A phenylalanine displayed on a helix marked the binding site on cell division control protein 14 of Schizosaccharomyces pombe. Other aromatic residues and several leucines lay nearby, interspersed with polar and charged side chains. Variants of a 76-residue minibinder were compared at this surface. Every structure was predicted and every binding outcome inferred by computation, with nothing measured.

Target sequence: MEDLLNNAKQHLCMRNPKLIRIGLRQVESIVYHVAKPSHDDKIPREIFLKLQDSPLYNSTTPCIYALDSLLEYQQNEEAYEKNFQFIQKLIDDLLHVIEGLVLIHPKSQTLFEDKATLRLFIHLLQPSQPSMLQVAAMKTLVCIMADRPLAIRLFEQINGLQQICVVFKHKQTSQDTRFQILEFFYFYLSPEPYSIDVIAYRKTRTEKQAYLSKYLSNVQGLRDDLDKFQPFGKLDETFD

Starting binder: MVERSVKENIVILRAAYDINKPEVYEIYEIDLKEEFEKADPNLSDDDKMYAAMRKVFQVLFEVLQEVLEEIKKQLS

This is the structural model for those sequences.
């Protein structure tokens, strides 16, 4: 297991899209294998998760590094024009692997509690980005922010919500992207946890509504929908 | 158990209510153009589309509640 993760990390860190793809396929294969619901032996999953606790073997850090590398490559007009479909597909696949890594190893969410890392998602949300990448970016943001108020606060501080609202209103934005953004708004307006490790960064639903209302009309309507249907589970009735 | 797809202006929700027959669906269709036209005429076009898209999520949330209630009955 260790040798596989080290080899994947080496490829992901090479700043070359073809080598990044090799490393990504290695991580993807491991995640797919350990995530199977009908897996007969859970020992490989337990070993993988224990290794993800270690900075030496964690796969999410090199995936973040690879994402930065691919976005830099995307800004290289000459190289990108020749390979744009390959690079777009690779970024999309990388975001899906990040979602899988965070889902099976929630401690890896803390690696996104960093403004520079969160700015990568703002870049993916630029109106010039293809709809496929905007959708994937919004899905990944929900995965990394779930139960992690600090990531949400940092994203607020870098004008991330303002950027999402710009994209939501932009005339050329696809319907798929707009639906994904609207789902994010419902997530954002949901209650945040009270656990000791995150309570210092917590905002109430009322505070978040007031903030989002600077950029989006009828935020009360979204909150009313959440109160009526409770799609993310039971609302805490005490102080939100 | 609930899937969303968009073809042209029609959003399709497919909901499986039987845990033993996941291939059996109830189908719900939302016409975004129709919902856009129903919106408050004083709203901007962007806000009309926002209202139409909210309608999709309102139907989704209602269907999800019904699916969860039915599954609870099947497990009791």
């Amino acid at each position: 297991m260790e040798d596989l993760l080290n080899n994947a990390k080496q490829h992901l860190c090479m700043r070359n899209p073809k080598l990044i793809r090799i490393g990504l396929r290695q991580v993807e294969s491991i995640v797919y294998h350990v995530a199977k619901p009908s897996h007969d032996d859970k020992i490989p999953r337990e070993i993988f998760l224990k290794l993800q606790d270690s900075p030496l073997y964690n796969s999410t850090t090199p995936c973040i590094y690879a994402l930065d590398s691919l976005l830099e490559y995307q800004q290289n007009e000459e190289a990108y024009e020749k390979n744009f479909q390959f690079i777009q597909k690779l970024i999309d696949d990388l975001l899906h692997v990040i979602e899988g890594l965070v889902l099976i190893h929630p401690k890896s969410q803390t690696l996104f509690e960093d403004k520079a890392t969160l700015r990568l998602f703002i870049h993916l949300l630029q109106p010039s980005q293809p709809s496929m990448l905007q959708v994937a970016a919004m899905k990944t943001l929900v995965c990394i922010m779930a139960d992690r108020p600090l990531a949400i606060r940092l994203f607020e501080q870098i004008n991330g919500l303002q950027q999402i609202c710009v994209v939501f209103k932009h005339k050329q934005t696809s319907q798929d992207t707009r639906f994904q953004i609207l789902e994010f708004f419902y997530f954002y307006l949901s209650p945040e946890p009270y656990s000791i490790d995150v309570i210092a960064y917590r905002k109430t639903r009322t505070e978040k509504q007031a903030y989002l209302s600077k950029y989006l009309s009828n935020v009360q309507g979204l909150r009313d929908d959440l109160d009526k249907f409770q799609p993310f589970g039971k609302l805490d009735e005490t102080f939100d | 158990m609930v899937e969303r797809s968009v073809k042209e202006n029609i959003v399709i929700l497919r909901a499986a209510y039987d845990i033993n027959k996941p291939e059996v669906y109830e189908i719900y269709e939302i016409d975004l153009k129709e919902e856009f036209e129903k919106a408050d005429p004083n709203l901007s076009d962007d806000d009309k589309m926002y209202a139409a898209m909210r309608k999709v999520f309102q139907v989704l949330f209602e269907v999800l509640q019904e699916v969860l209630e039915e599954i609870k009955k099947q497990l009791s």

The binder's two strands and first helix converged on that phenylalanine, target F179, while its second helix supplied the rest of the interface. Each design was built from and compared with the template, meaning the best design up to that point.

The first substitution, D47->S, shortened a second-helix aspartate that hydrogen-bonded to target S217. The variant's affinity was estimated to be lower than that of the template. Serine made no lasting contact, and binder Y50 gained packing on target N218 but lost it on L182, L216 and S217, suggesting that the aspartate helped seat the tyrosine.

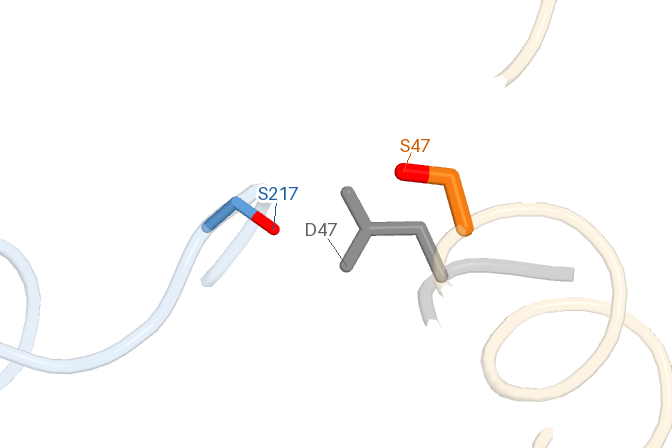
D47->S beside target S217, with the old side chain gray, the new one orange and the target blue. In every panel, a dashed line is a polar contact in that particular model; the description keeps to bonds found in a majority of the models.

Binder M53, in the same helix, lay against target Q175, R178 and F179. Introducing M53->L was predicted to keep affinity about the same, and the template stood. Leucine touched target F168 and R178, and binder R4 paired with target D176, but binder V11 and L32 left F179. Gains and losses may have cancelled.

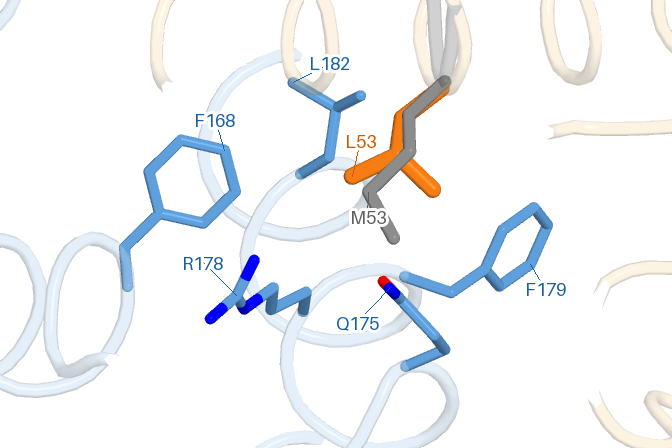
M53->L among target F168, Q175, R178 and F179.

D47->L replaced the hydrogen-bonding partner of target S217 with a hydrocarbon side chain. It had a neutral influence on modelled binding and was not retained. Leucine only grazed S217, while binder M49 reached target Q175. The hydrogen bond thus appeared dispensable, and its loss alone could not explain the serine result.

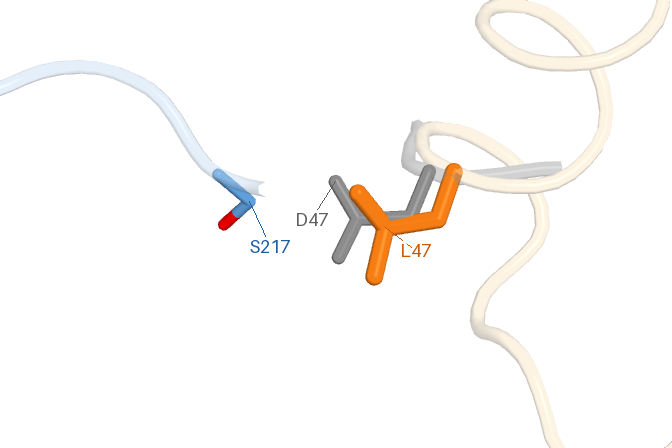
D47->L beside target S217.

R54->F removed a second-helix arginine that formed a salt bridge with target D225, hydrogen-bonded to the G221 backbone and rested on G221 and L222. Estimated affinity was far below the template's. The binder could not be placed reliably, although a ring unable to make either polar interaction offered a plausible cause.

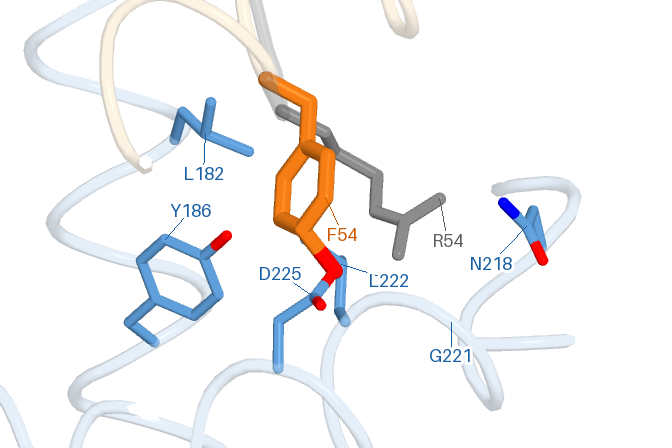
R54->F near target G221, L222 and D225.

On the binder's first strand, R4 leaned on target F179. Introducing R4->F left predicted affinity essentially level and the template unchanged. The ring also met F179, while binder M53 lost target Q175. In this setting, either side chain seemed an adequate cover for F179.

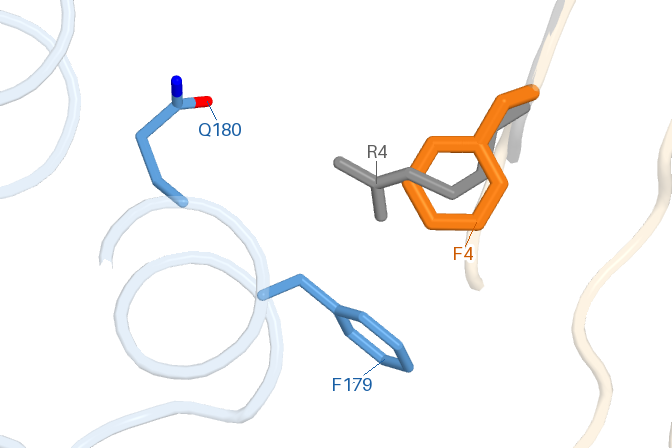
R4->F near target F179 and Q180.

The next design combined E8->G, at a loop position without persistent target contact, and E62->K, at a second-helix position touching target F229. The pair slightly favored computed binding and entered the template. Glycine brushed target Q175, and lysine stayed on F229. Removing two carboxylates may have eased repulsion from the site's acidic residues, but neither substitution was tested alone.

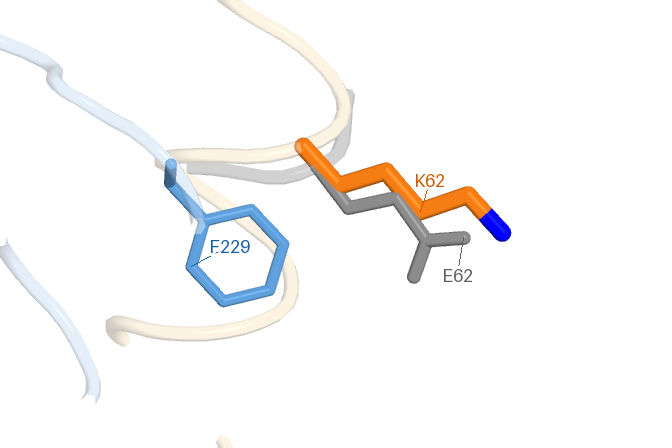
E62->K beside target F229.

N9->V altered a loop residue that skimmed target Q175. It came with Y50->F, which took the hydroxyl from a tyrosine that contacted target F168, L182, L216 and L222 and hydrogen-bonded to the backbone of S217 and N218. Affinity was estimated to be close to the template's, and neither was kept. The hydrogen bonds vanished and the binder shifted, bringing its V9 onto target P231 and F232 and drawing its R4, V11 and L32 off F179. New packing may have offset these losses, so the hydroxyl's own value remained unclear.

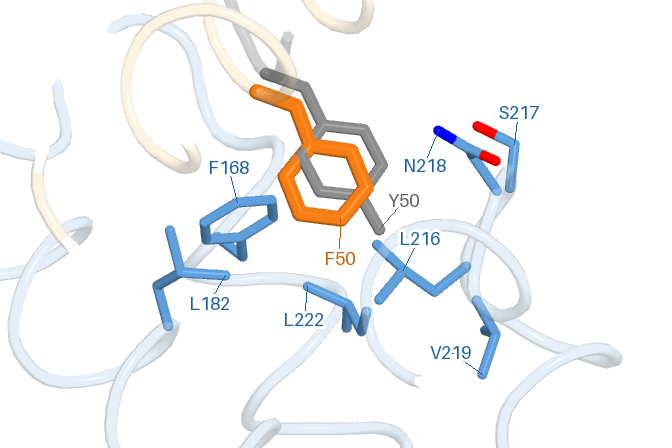
Y50->F among target F168, L182, S217, N218 and L222.

L32, in the binder's first helix, rested on target F179. Introducing L32->V lowered predicted affinity. Valine scarcely reached target Q175 and F179, and binder R4 also lost F179. The shorter side chain probably left that ring less well enclosed.

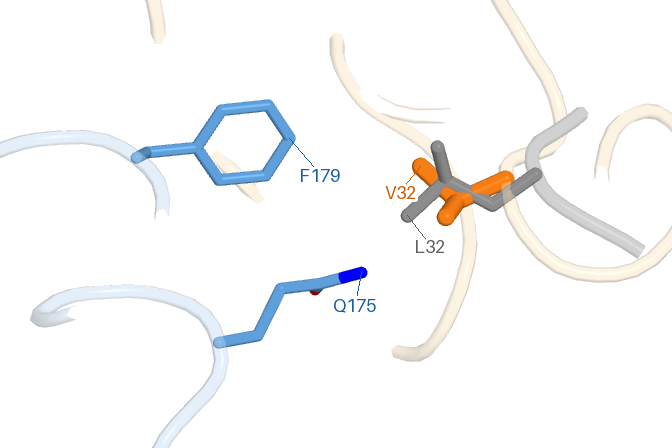
L32->V near target Q175 and F179.

M53->L was then made in the template carrying G8 and K62, where methionine still touched target Q175, R178 and F179. It slightly favored modelled binding and was carried forward. Leucine again met target F168 and R178, and binder R4 again bridged to target D176. This time binder L32 found target Q175 on leaving F179, and binder position 62 held on to F229, small differences that may have tipped the balance.

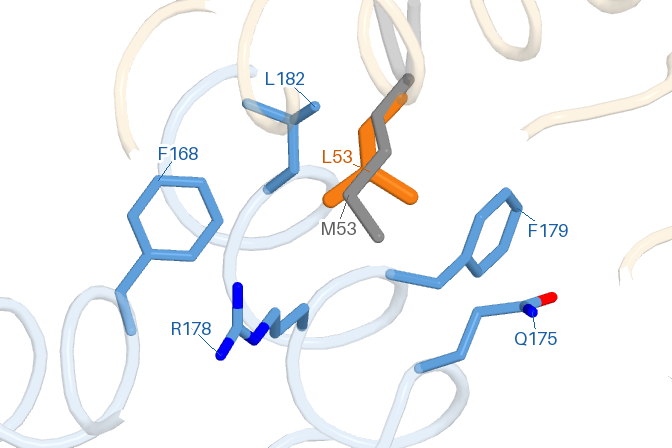
M53->L among target F168, Q175, R178 and F179.

Y50->W enlarged the ring lodged among target F168, L182, L216 and L222, while F57->N removed a second-helix ring contacting target F179, L182, E183 and Y186. The variant's estimated affinity was far lower than the template's. No dependable bound structure emerged. Crowding by tryptophan, loss of nonpolar surface with asparagine, or both could have been responsible.

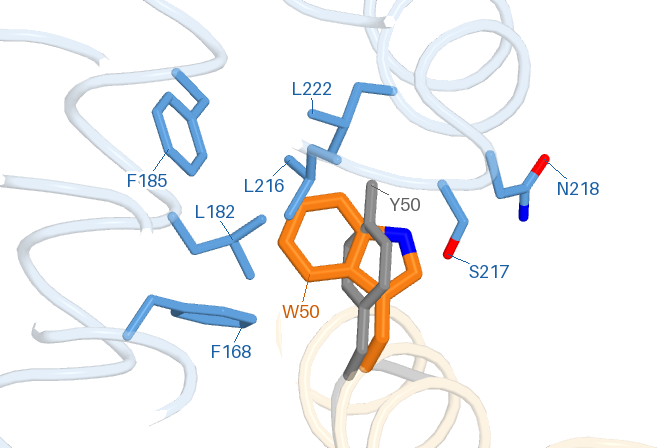
Y50->W among target F168, L182, L216 and L222.

Farther along that helix, binder F61 nestled against target Y186, F229 and P231. Introducing F61->M sharply lowered predicted affinity. Methionine retained F229 and P231 but missed Y186, and binder F57 separated from target F179, L182 and E183. A flexible chain apparently could not brace this region as the flat ring had.

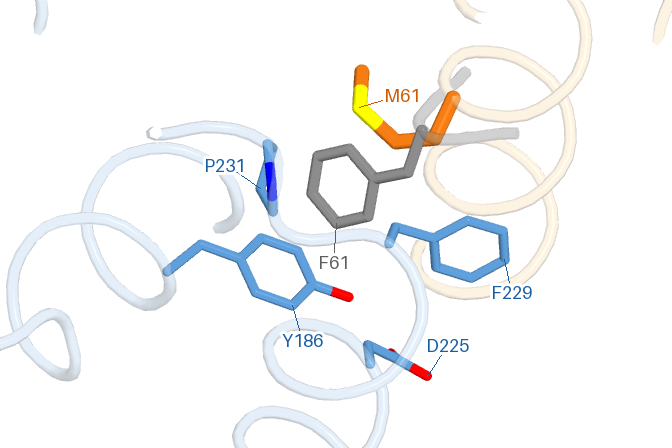
F61->M among target Y186, F229 and P231.

R4->Y replaced the strand arginine, which now both covered target F179 and paired with D176. It slightly disfavored computed binding. Tyrosine kept F179 and hydrogen-bonded to target Q180 and E183, perhaps recovering part of what the salt bridge had provided.

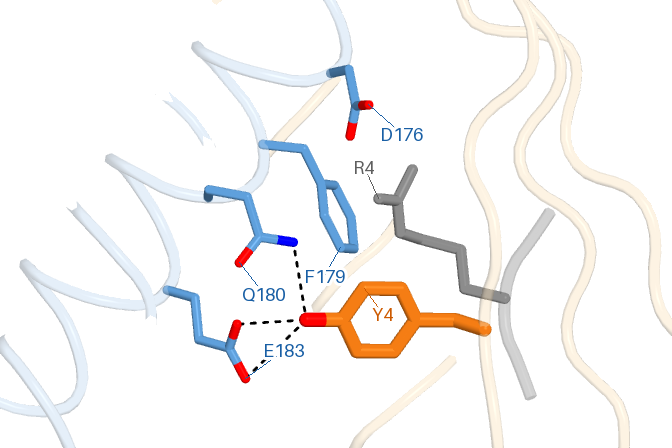
R4->Y near target D176, F179, Q180 and E183.

F61->V put a small branched residue where the ring had spanned target Y186, F229 and P231. Affinity was estimated to be far lower than that of the template. Valine reached only F229, and binder Y50 and F57 both lost target L182. As with methionine, the disturbance seemed to spread along the helix.

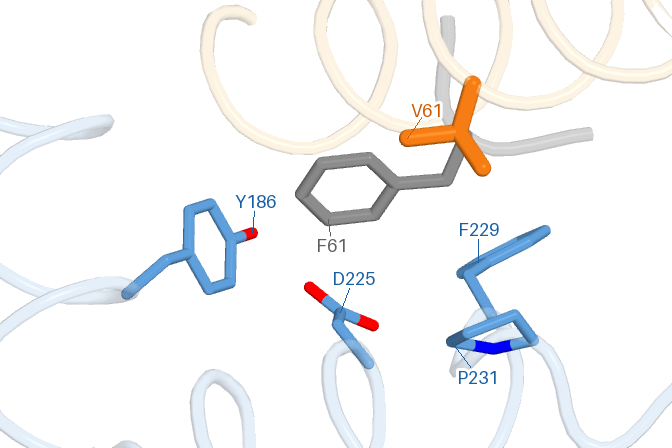
F61->V among target Y186, F229 and P231.

Binder R54 engaged target G221, L222 and D225, and nearby binder V56 touched target F179. Introducing R54->Q and V56->W together lowered predicted affinity. Glutamine hydrogen-bonded to target N218 and D225 without a salt bridge, and tryptophan sat on F179 as binder R4 lost both F179 and D176. Either the missing charge or the added bulk could have carried the cost.

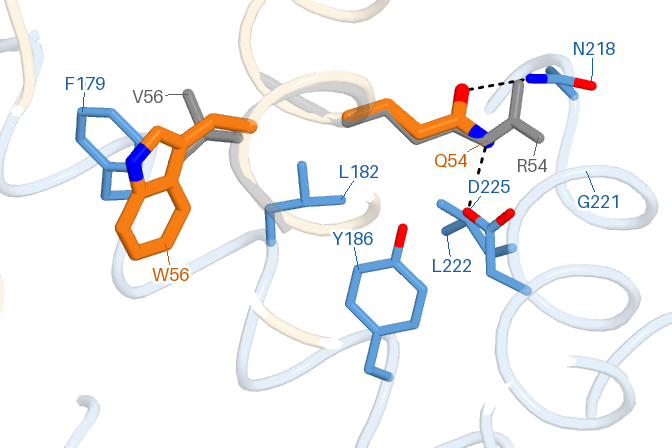
R54->Q and V56->W near target F179, N218, L222 and D225.

R4->F was repeated in the current template, where arginine contacted target D176 as well as F179. It disfavored modelled binding. Phenylalanine kept only F179, and although binder V6 gained packing, binder K62 left target F229. The earlier neutral substitution probably became costly because there was now a salt bridge to lose, with no tyrosine hydroxyl to compensate.

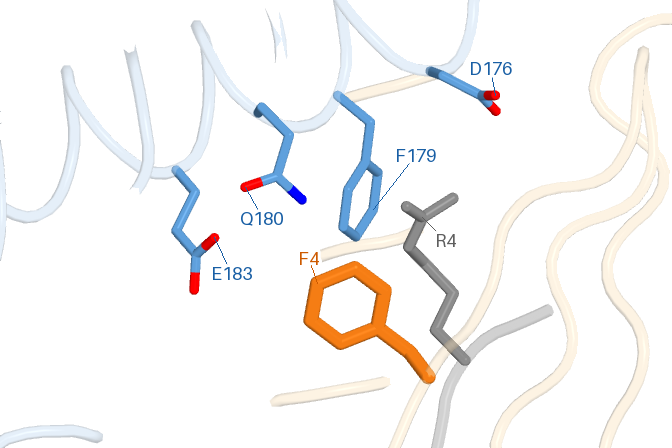
R4->F near target D176, F179, Q180 and E183.

V56->A trimmed the second-helix valine lying against target F179. The variant's affinity was estimated to be far higher than the template's, and the substitution was retained. Alanine hardly touched F179, but binder V6 settled onto target Q175 and D176, and binder R4 switched its salt bridge from D176 to E183. Less bulk may have let the strand fit more closely around the target helix.

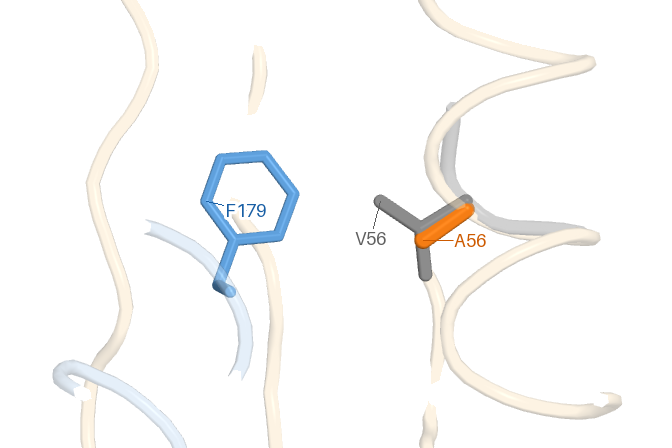
V56->A beside target F179.

This design, carrying E8->G, M53->L, V56->A and E62->K, was the best overall. Its interface was modelled with confidence, and its predicted binding far exceeded that of the starting binder.

Final binder: MVERSVKGNIVILRAAYDINKPEVYEIYEIDLKEEFEKADPNLSDDDKMYAALRKAFQVLFKVLQEVLEEIKKQLS

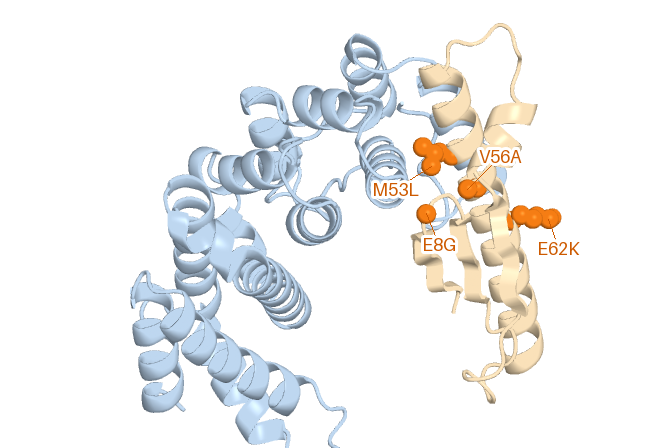
The final complex, with the target pale blue, the binder pale orange and side chains that differ from the start as orange spheres.

The predictions favored a binder whose second helix laid aromatic rings at positions 50, 57 and 61 across the target's nonpolar surface, with arginine at 54 facing target D225. The evidence was clearest for binder F61 and R54, since Y50 and F57 were changed only alongside other residues. Around target F179, they favored a small alanine at binder position 56, leucine at 32, narrowly leucine at 53, and an arginine at 4 able to reach a target carboxylate. Glycine at 8 and lysine at 62 helped slightly as a pair, and position 47 accepted aspartate or leucine better than serine. The changes to avoid were methionine or valine at 61, phenylalanine at 54, a shorter residue at 32, an aromatic at 4 once its salt bridge had formed, and the pairings of W50 with N57 and Q54 with W56.